The target is L-rhamnose 1-epimerase from Actinomycetes, with the sequence: MRHFCFQLQVKPGHFAAYRAAHAAVWPDMLKALQETGWHNYSIFMREDGLLIGYFEAEDLQANLDGMAATEVNARWQASMADHFVDLDVPVDQAFQYLDEVFNLDDQLGQS

The starting binder is a nanobody (VHH) of 123 residues, with the sequence: EVQLVESGGGLVKPGGSLRLSCAASGFTVSSAYMAWFRQAPGKEREFVSAITRSGKPLYARSVKGRFTISRDNAKNSLYLQMNSLRAEDTAVYYCAAFIPGSGGDGGEYPSYWGQGTLVTVSS

The predicted pose of the binder on its target:
């Protein structure tokens, strides 16, 4: 599986709303993520609203296409749309992906 | 009763333009996240464009720069101006509304959908 890490910035004044929405994500949204291939998915928030997200996937574009087809993702994106600055695409299409510069298992020869 | 009625679909040559309209009733378009989706034959429905309650436009990367979404609050209508059309834009286009709080369960955005309008891009 490939490793993905992204960053994104939450709009000032929206941090509490973002945290509340992610404290109990909708069950059908969780199921959609599971069924479309997102593994070990965590989102971390710095106190100034910078998000760092991590997940593992076989094929990122296939995951994104699968989510884009679901009605629940459309509802989720509608609920999230106003929490972010300077976006002109849906939030799940706006992730700023980071390069992986170190993996312990790769260097131990366990890949 | 929430209703969405699309119009403006048709046959157009590659490189051409079409303007889709969506007339809304039963709610105010400015109170909803309004969107266009499309579904090509044999494919899953996909996001095209949206306009947030505050009026911020959003686009799928495949249409950004070619399509323009707009909202007319006085006519309670949503529009999609489609320019530089390509064969891969051929699909049934759906108007959708996501209306906060209308479902009564305190955290979801119930979705409402029109019946769709066909756009065919062909030489």
């Amino acid at each position: 599986m490939r490793h993905f890490c992204f960053q994104l910035q939450v709009k000032p004044g929206h941090f509490a709303a973002y945290r509340a929405a992610h404290a109990a994500v909708w069950p059908d949204m969780l199921k959609a993520l599971q069924e479309t291939g997102w593994h070990n998915y965590s989102i971390f928030m710095r106190e100034d609203g910078l998000l760092i997200g991590y997940f593992e996937a076989e094929d990122l574009q296939a995951n994104l296409d699968g989510m884009a087809a679901t009605e629940v993702n459309a509802r989720w994106q509608a609920s999230m749309a106003d929490h972010f600055v300077d976006l002109d695409v849906p939030v799940d299409q706006a992730f700023q992906y980071l390069d992986e510069v170190f993996n312990l298992d790769d260097q131990l020869g366990q890949s | 009763e929430v209703q969405l009625v699309e119009s403006g679909g048709g046959l157009v040559k590659p490189g051409g333009s079409l303007r889709l309209s969506c007339a809304a009733s039963g709610f105010t378009v400015s109170s909803a996240y309004m969107a266009w989706f499309r579904q090509a034959p044999g494919k899953e429905r996909e996001f095209v464009s949206a306009i947030t309650r505050s009026g911020k436009p959003l686009y799928a990367r495949s249409v950004k720069g070619r399509f323009t979404i707009s909202r007319d609050n006085a006519k309670n209508s949503l529009y999609l101006q489609m320019n530089s059309l390509r064969a891969e834009d051929t699909a049934v286009y759906y108007c959708a509304a996501f209306i906060p709080g209308s479902g009564g369960d305190g955290g979801e955005y119930p979705s409402y959908w029109g019946q769709g309008t066909l756009v065919t891009v062909s030489s």

The site comprises a largely helical stretch of the target from Ala69 to Ala81, the loop that follows through Pro90, and nearby Trp26 and Gln93. The nanobody's CDR1 and CDR3 lie against the helical stretch, CDR2 runs along the loop, and framework residues reach both. Residues are numbered sequentially along each chain, without an antibody numbering scheme. All structures here are computed, so every effect on binding is a prediction rather than a measurement. Each trial makes a replacement in the reference, the best design up to that point, which is initially the starting nanobody.

Trial 1 introduces p.Leu58Tyr in CDR2, where the leucine rests against target Asp88 and Val89. The variant is predicted to bind far more weakly, and leucine stays. No reliable binding arrangement emerges, so the tyrosine's contacts are unknown. A plausible reason is that the large, rigid ring does not fit where CDR2 approaches the target loop.

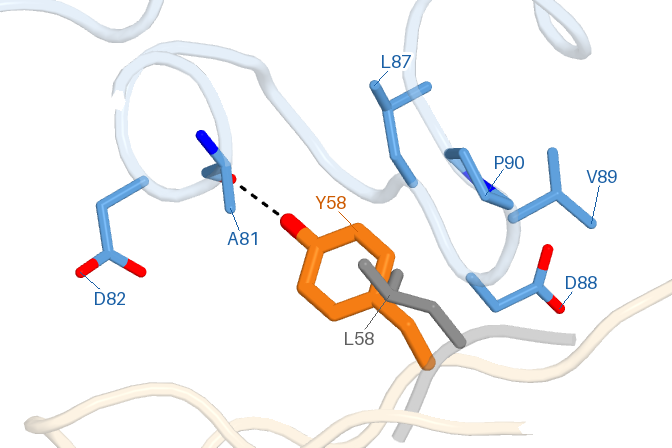
Close-up of p.Leu58Tyr, with the old side chain in gray, the new one in orange and target residues, including Leu87, Asp88 and Val89, in blue. Throughout, dashed lines are the polar contacts of just the one model drawn; a bond that most other predictions lack is treated as absent in the text.

Trial 2 tests p.Arg53Leu, also in CDR2, at an arginine that only grazes target Asp82. This variant is predicted to bind much more tightly and becomes the reference. The backbones of binder Leu53 and Ser54 now hydrogen-bond to Asp82, and binder Glu108 gains a hydrogen bond to target Trp26. Because the new bond at position 53 uses the main chain, the benefit probably comes from removing the long, cationic arginine and letting the turn settle, more than from leucine itself.

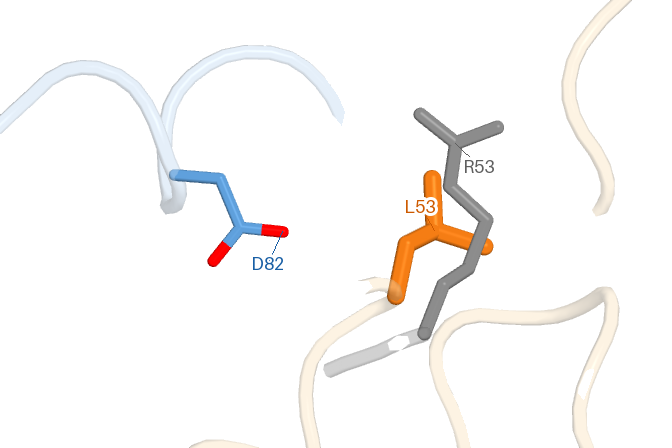
The p.Arg53Leu replacement with target Asp82.

In trial 3, p.Ser54Asn alters the adjacent serine, which hydrogen-bonds to target Asp82 through both backbone and side chain. The replacement is expected to hurt and is not kept. Asparagine preserves both kinds of bond and also presses against Asp82, while the bond from binder Glu108 to target Trp26 disappears. The larger amide may crowd the turn, although the local contacts do not clearly explain the loss.

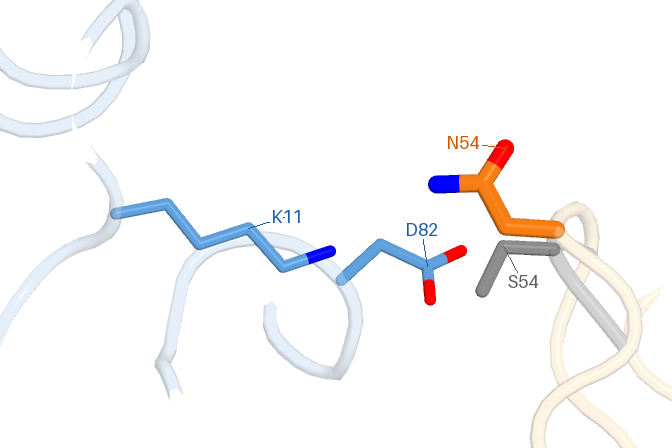
The p.Ser54Asn replacement with target Lys11 and Asp82.

Trial 4 makes p.Tyr59Met at a CDR2 residue whose backbone hydrogen-bonds to the backbone of target Asp88. It is predicted to be severely damaging, and the reference stands. The variant cannot be placed on the target with confidence. Methionine offers the same main-chain groups, which suggests that the tyrosine ring helps hold this strand in position for pairing.

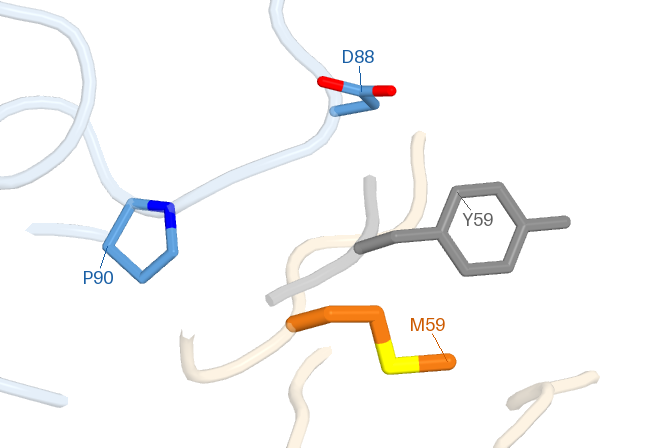
The p.Tyr59Met replacement with target Asp88 and Pro90.

Trial 5 moves to CDR3 with p.Gly101Pro, at a glycine that has no persistent contact with the target. The replacement is predicted to be advantageous and joins Leu53 in the reference. Proline makes no lasting contact either, but binder Glu108 exchanges its hydrogen bond to target Trp26 for the salt bridge to target Arg75 also seen in the starting design. Proline restricts a backbone that glycine leaves flexible, so it may steady CDR3 in a suitable shape.

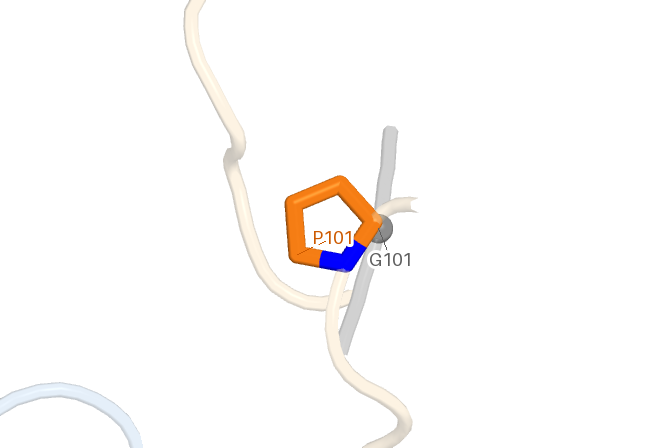
The p.Gly101Pro replacement, with no target residue near enough to be drawn.

In trial 6, p.Tyr109Thr replaces a CDR3 tyrosine that lies against target Ala78 and Ser79. Binding is predicted to be much weaker, so tyrosine is retained. The modelling yields no dependable complex. A short, branched threonine probably cannot cover the helical surface that these small target residues leave open to an aromatic ring.

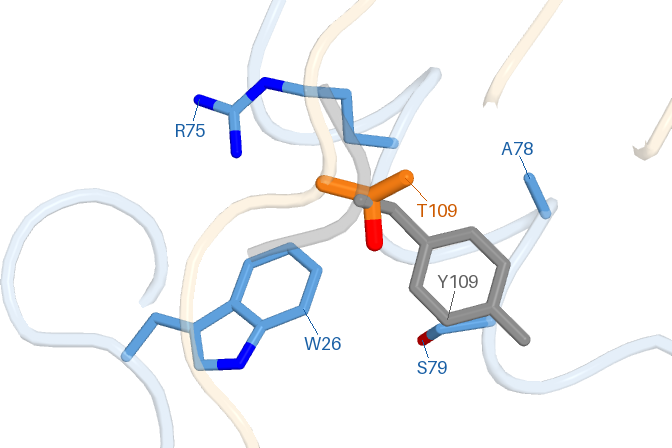
The p.Tyr109Thr variant laid onto the reference pose, with target Trp26, Arg75, Ala78 and Ser79.

Trial 7 introduces p.Leu58Lys, where the reference leucine now contacts target Leu87, Asp88 and Val89. The change is expected to hurt substantially and is set aside. Lysine touches the same residues and adds hydrogen bonds to the backbones of target Ala81 and Leu87. However, binder Leu53 loses its backbone bond to target Asp82, and binder Thr52 shifts its packing from Ala81 to Asp82. Together with the tyrosine result, this suggests a space suited to a compact nonpolar side chain, where added hydrogen bonds do not repay the cost of burying a charge.

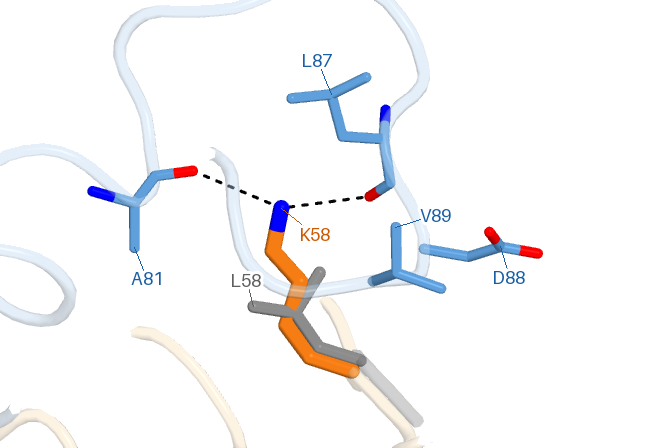
The p.Leu58Lys replacement with target Ala81, Leu87, Asp88 and Val89.

Trial 8 examines p.Glu108Leu in CDR3. The glutamate sits against target Trp26 and engages target Arg75 through a salt bridge and a backbone hydrogen bond. The variant is predicted to bind far more weakly, leaving the reference unchanged. Its position on the target is uncertain. Leucine could in principle pack against tryptophan but cannot pair with arginine, so the missing negative charge is the likely cause.

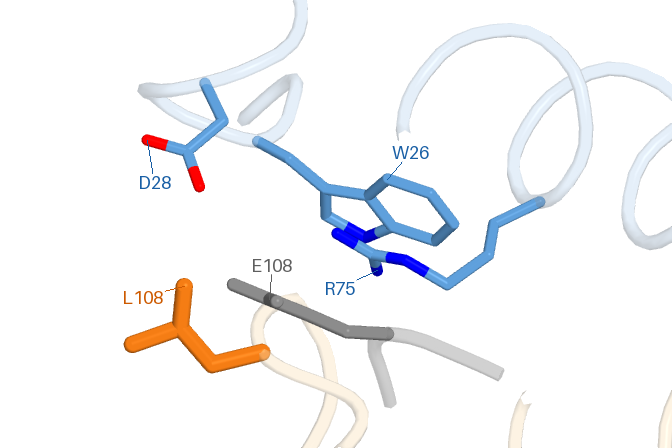
The p.Glu108Leu replacement with target Trp26, Asp28 and Arg75.

In trial 9, p.Pro110Tyr changes a CDR3 proline in marginal contact with target Arg75. It is expected to help and is carried forward with Leu53 and Pro101. The tyrosine also only brushes Arg75. The backbone hydrogen bond to that arginine passes from binder Glu108 to binder Tyr109, and binder Leu58 loses contact with target Leu87. The gain therefore seems indirect, perhaps because releasing the proline constraint lets the neighboring backbone adjust.

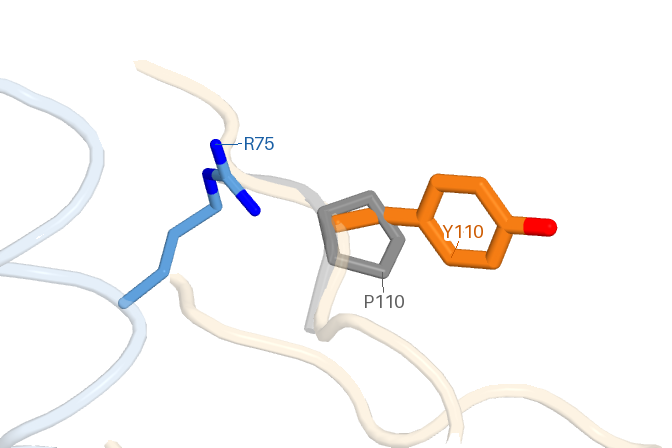
The p.Pro110Tyr replacement with target Arg75.

Trial 10 makes p.Glu108Asp. In the current reference, the glutamate contacts target Trp26, forms a salt bridge with target Arg75 and lies near the like charge of target Asp28. The replacement is predicted to be tolerated, with no clear gain, and glutamate stays. Aspartate keeps the salt bridge, packs against Trp26 and Arg75, and avoids the close approach to Asp28. Binder Trp113 also gains packing and a hydrogen bond with target Glu71. Set beside the leucine variant, this suggests that charge matters more here than side-chain length.

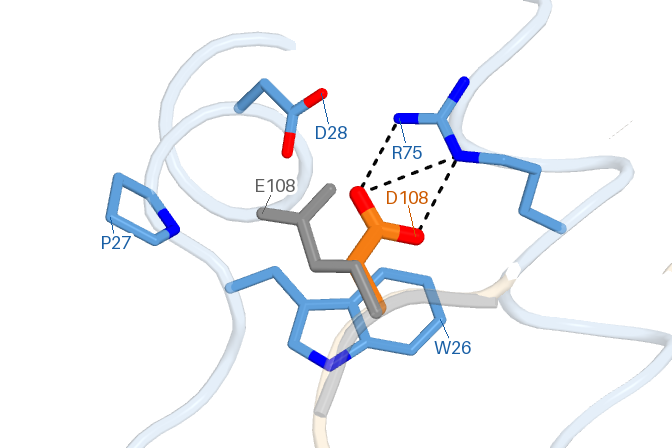
The p.Glu108Asp replacement with target Trp26, Pro27, Asp28 and Arg75.

Trial 11 tests p.Phe98Gln near the start of CDR3, where the ring covers target Ala74, Arg75 and Ala78. The variant is predicted to bind much more weakly and is dropped. Glutamine hydrogen-bonds to Arg75 and to the backbone of target Glu71, but leaves both alanines, and the nanobody shifts. Its framework gains contacts with target Ala69 and Thr70, while binder Tyr33 and Thr52 lose target Ala81 and Thr52 loses its bond to target Asp82. The hydrophobic ring probably keeps the binder in register along the helix.

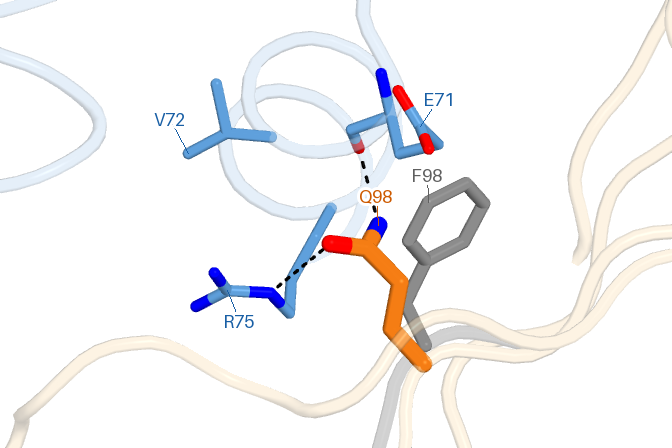
The p.Phe98Gln replacement, with the old binder laid onto the new pose beside target Glu71, Val72 and Arg75.

In trial 12, p.Ser111Glu replaces a CDR3 serine that hydrogen-bonds to target Glu71 and touches target Arg75. The effect is predicted to be strongly damaging, and serine remains. No well-defined complex is obtained. Glutamate likely brings excess bulk and a repelling charge next to Glu71, while removing the hydroxyl that donates the bond.

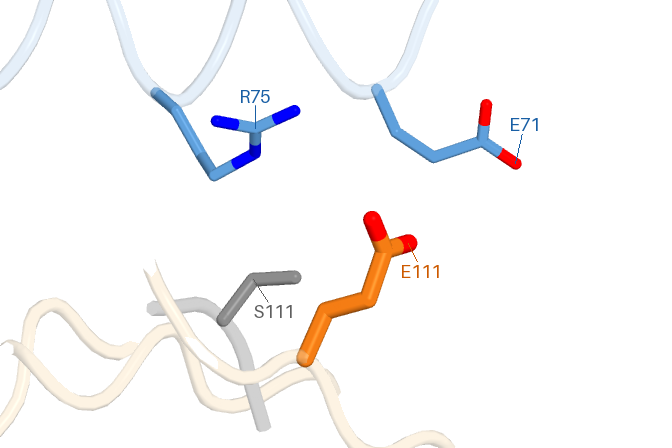
The p.Ser111Glu replacement with target Glu71 and Arg75.

Trial 13 introduces p.Pro57Thr in CDR2, at a proline that just reaches target Asp88. Predicted binding is essentially unchanged, and the reference is kept. Threonine makes the same glancing contact, suggesting that neither the proline ring nor the new hydroxyl contributes much.

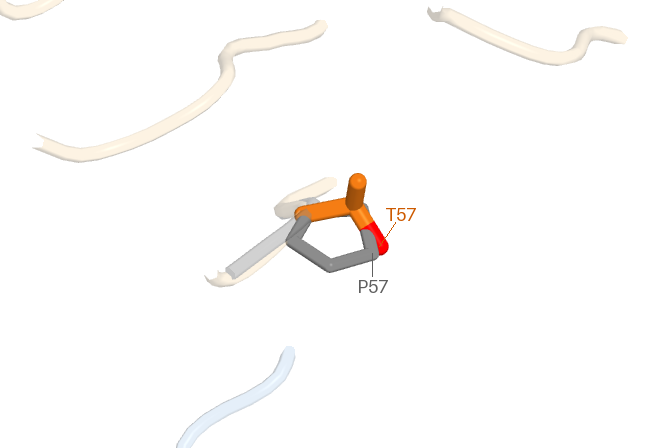
The p.Pro57Thr replacement, with no target residue close enough to show.

Trial 14 places an aromatic ring at the same position with p.Pro57Phe, again replacing the proline that skims target Asp88. The variant is predicted to bind about as tightly as the reference and is not adopted. Phenylalanine lightly touches target Leu87 and Asp88, and binder Ser54 gains packing against target Asp82. The ring probably buries too little surface to matter.

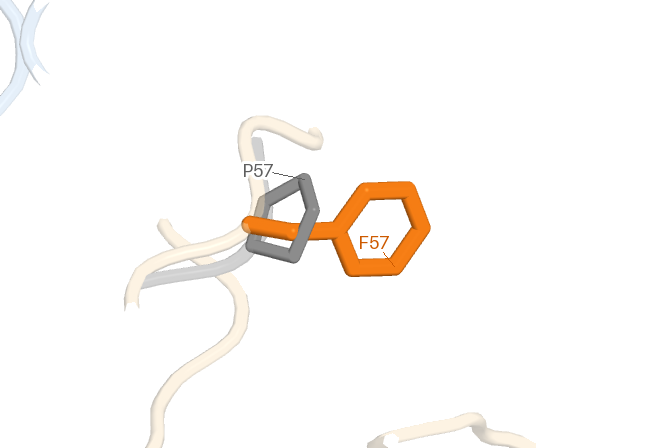
The p.Pro57Phe replacement, with no target residue within drawing range.

In trial 15, p.Ser111His exchanges the serine that bonds to target Glu71 and contacts target Arg75. Weaker binding is predicted, so the reference holds. Histidine keeps a hydrogen bond to Glu71 and packs against both residues, but binder Tyr109 loses its backbone bond to Arg75. Extra bulk appears to disturb the adjacent loop. The penalty is smaller than with glutamate, possibly because histidine can still donate a hydrogen bond and carries no negative charge.

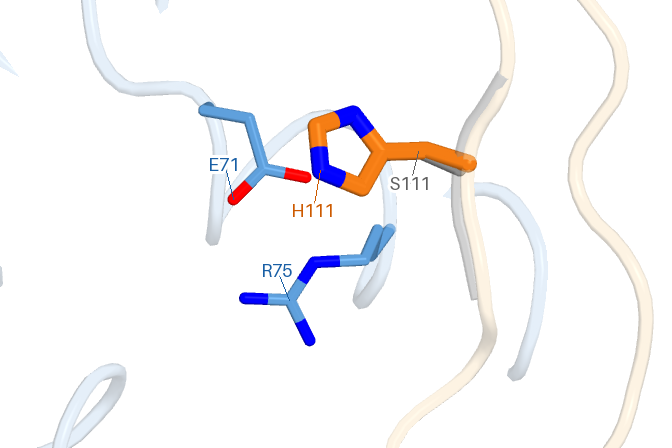
The p.Ser111His replacement with target Glu71 and Arg75.

Trial 16 makes p.Pro57Val at the CDR2 proline on the fringe of target Asp88. The replacement is predicted to be tolerated without benefit, and proline stays. Valine scarcely contacts Asp88, and binder Ser54 again gains packing against target Asp82. Similar results for polar, aromatic and aliphatic side chains imply that position 57 is peripheral to the interface.

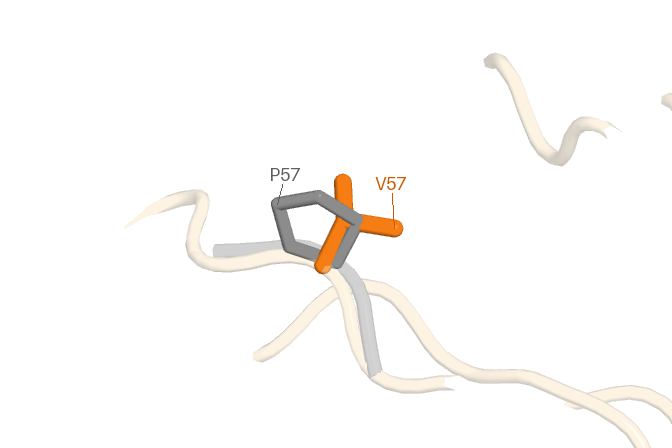
The p.Pro57Val replacement, with no target residue near enough to appear.

Trial 17 tests p.Tyr33Asn in CDR1, where the tyrosine lies over target Ala78 and Ala81. This is expected to hurt greatly and is not carried forward. The variant finds no convincing placement on the target. Alanine methyl groups offer a nonpolar surface, which a short, polar asparagine probably covers poorly.

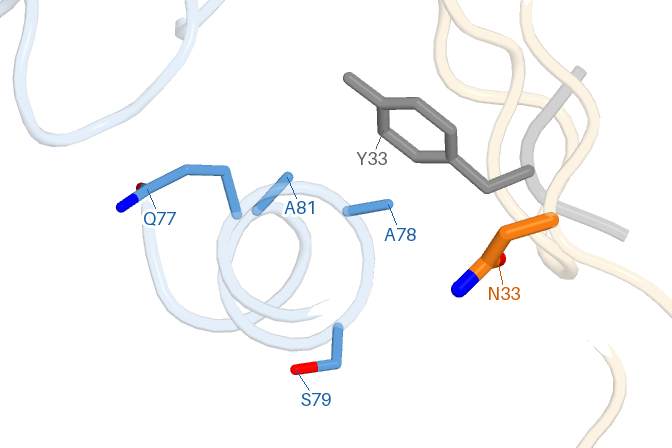
The p.Tyr33Asn replacement with target Gln77, Ala78, Ser79 and Ala81.

In trial 18, p.Leu53Glu changes the CDR2 leucine whose backbone hydrogen-bonds to target Asp82. The variant is predicted to bind about equally well, and leucine is retained. Glutamate loses that bond and brings a like charge near Asp82. Meanwhile, binder Thr52 moves its packing from target Ala81 to Asp82, and binder Leu58 regains contact with target Leu87. These changes may offset one another, and the result fits the inference that losing arginine matters more at this position than gaining leucine.

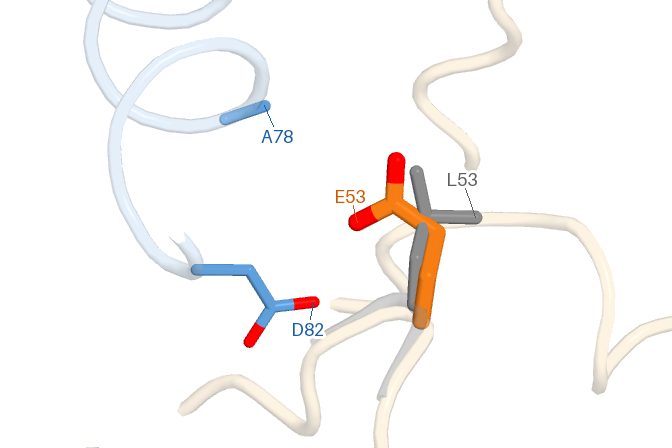
The p.Leu53Glu replacement with target Ala78 and Asp82.

The best design overall combines p.Arg53Leu, p.Gly101Pro and p.Pro110Tyr. It is predicted to bind far more tightly than the starting nanobody, and its interface is modelled with confidence.

Its sequence is: EVQLVESGGGLVKPGGSLRLSCAASGFTVSSAYMAWFRQAPGKEREFVSAITLSGKPLYARSVKGRFTISRDNAKNSLYLQMNSLRAEDTAVYYCAAFIPPSGGDGGEYYSYWGQGTLVTVSS

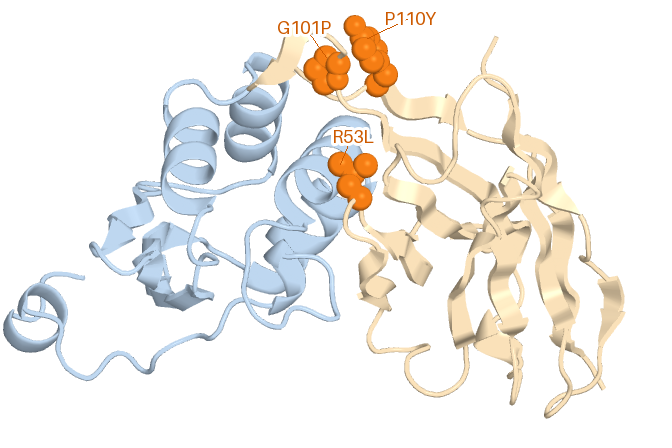
The whole final complex, with the target in pale blue, the binder in pale orange and the side chains that differ from the start as orange spheres.

Against this target, the predictions favor aromatic side chains at binder positions 33, 98 and 109, covering the alanine-rich helical face from target Ala74 to Ala81. Beside that patch, they favor glutamate or aspartate at binder position 108 to pair with target Arg75, and a small hydrogen-bond donor, serine, at position 111 facing target Glu71. Along the target loop, they favor the binder's compact, nonpolar Leu58 against Asp88 and Val89, its Tyr59 pairing backbone to backbone with Asp88, and its small Ser54 bonding to Asp82.

Binder Pro101 and Tyr110 are also favored, apparently for their effect on the shape of CDR3, while position 57 accepts varied side chains and position 53 accepts leucine or glutamate. The predictions disfavor arginine at binder position 53, bulk or charge at 58, larger residues at 54 and 111, loss of the acid at 108, and loss of the ring at 33, 59, 98 or 109.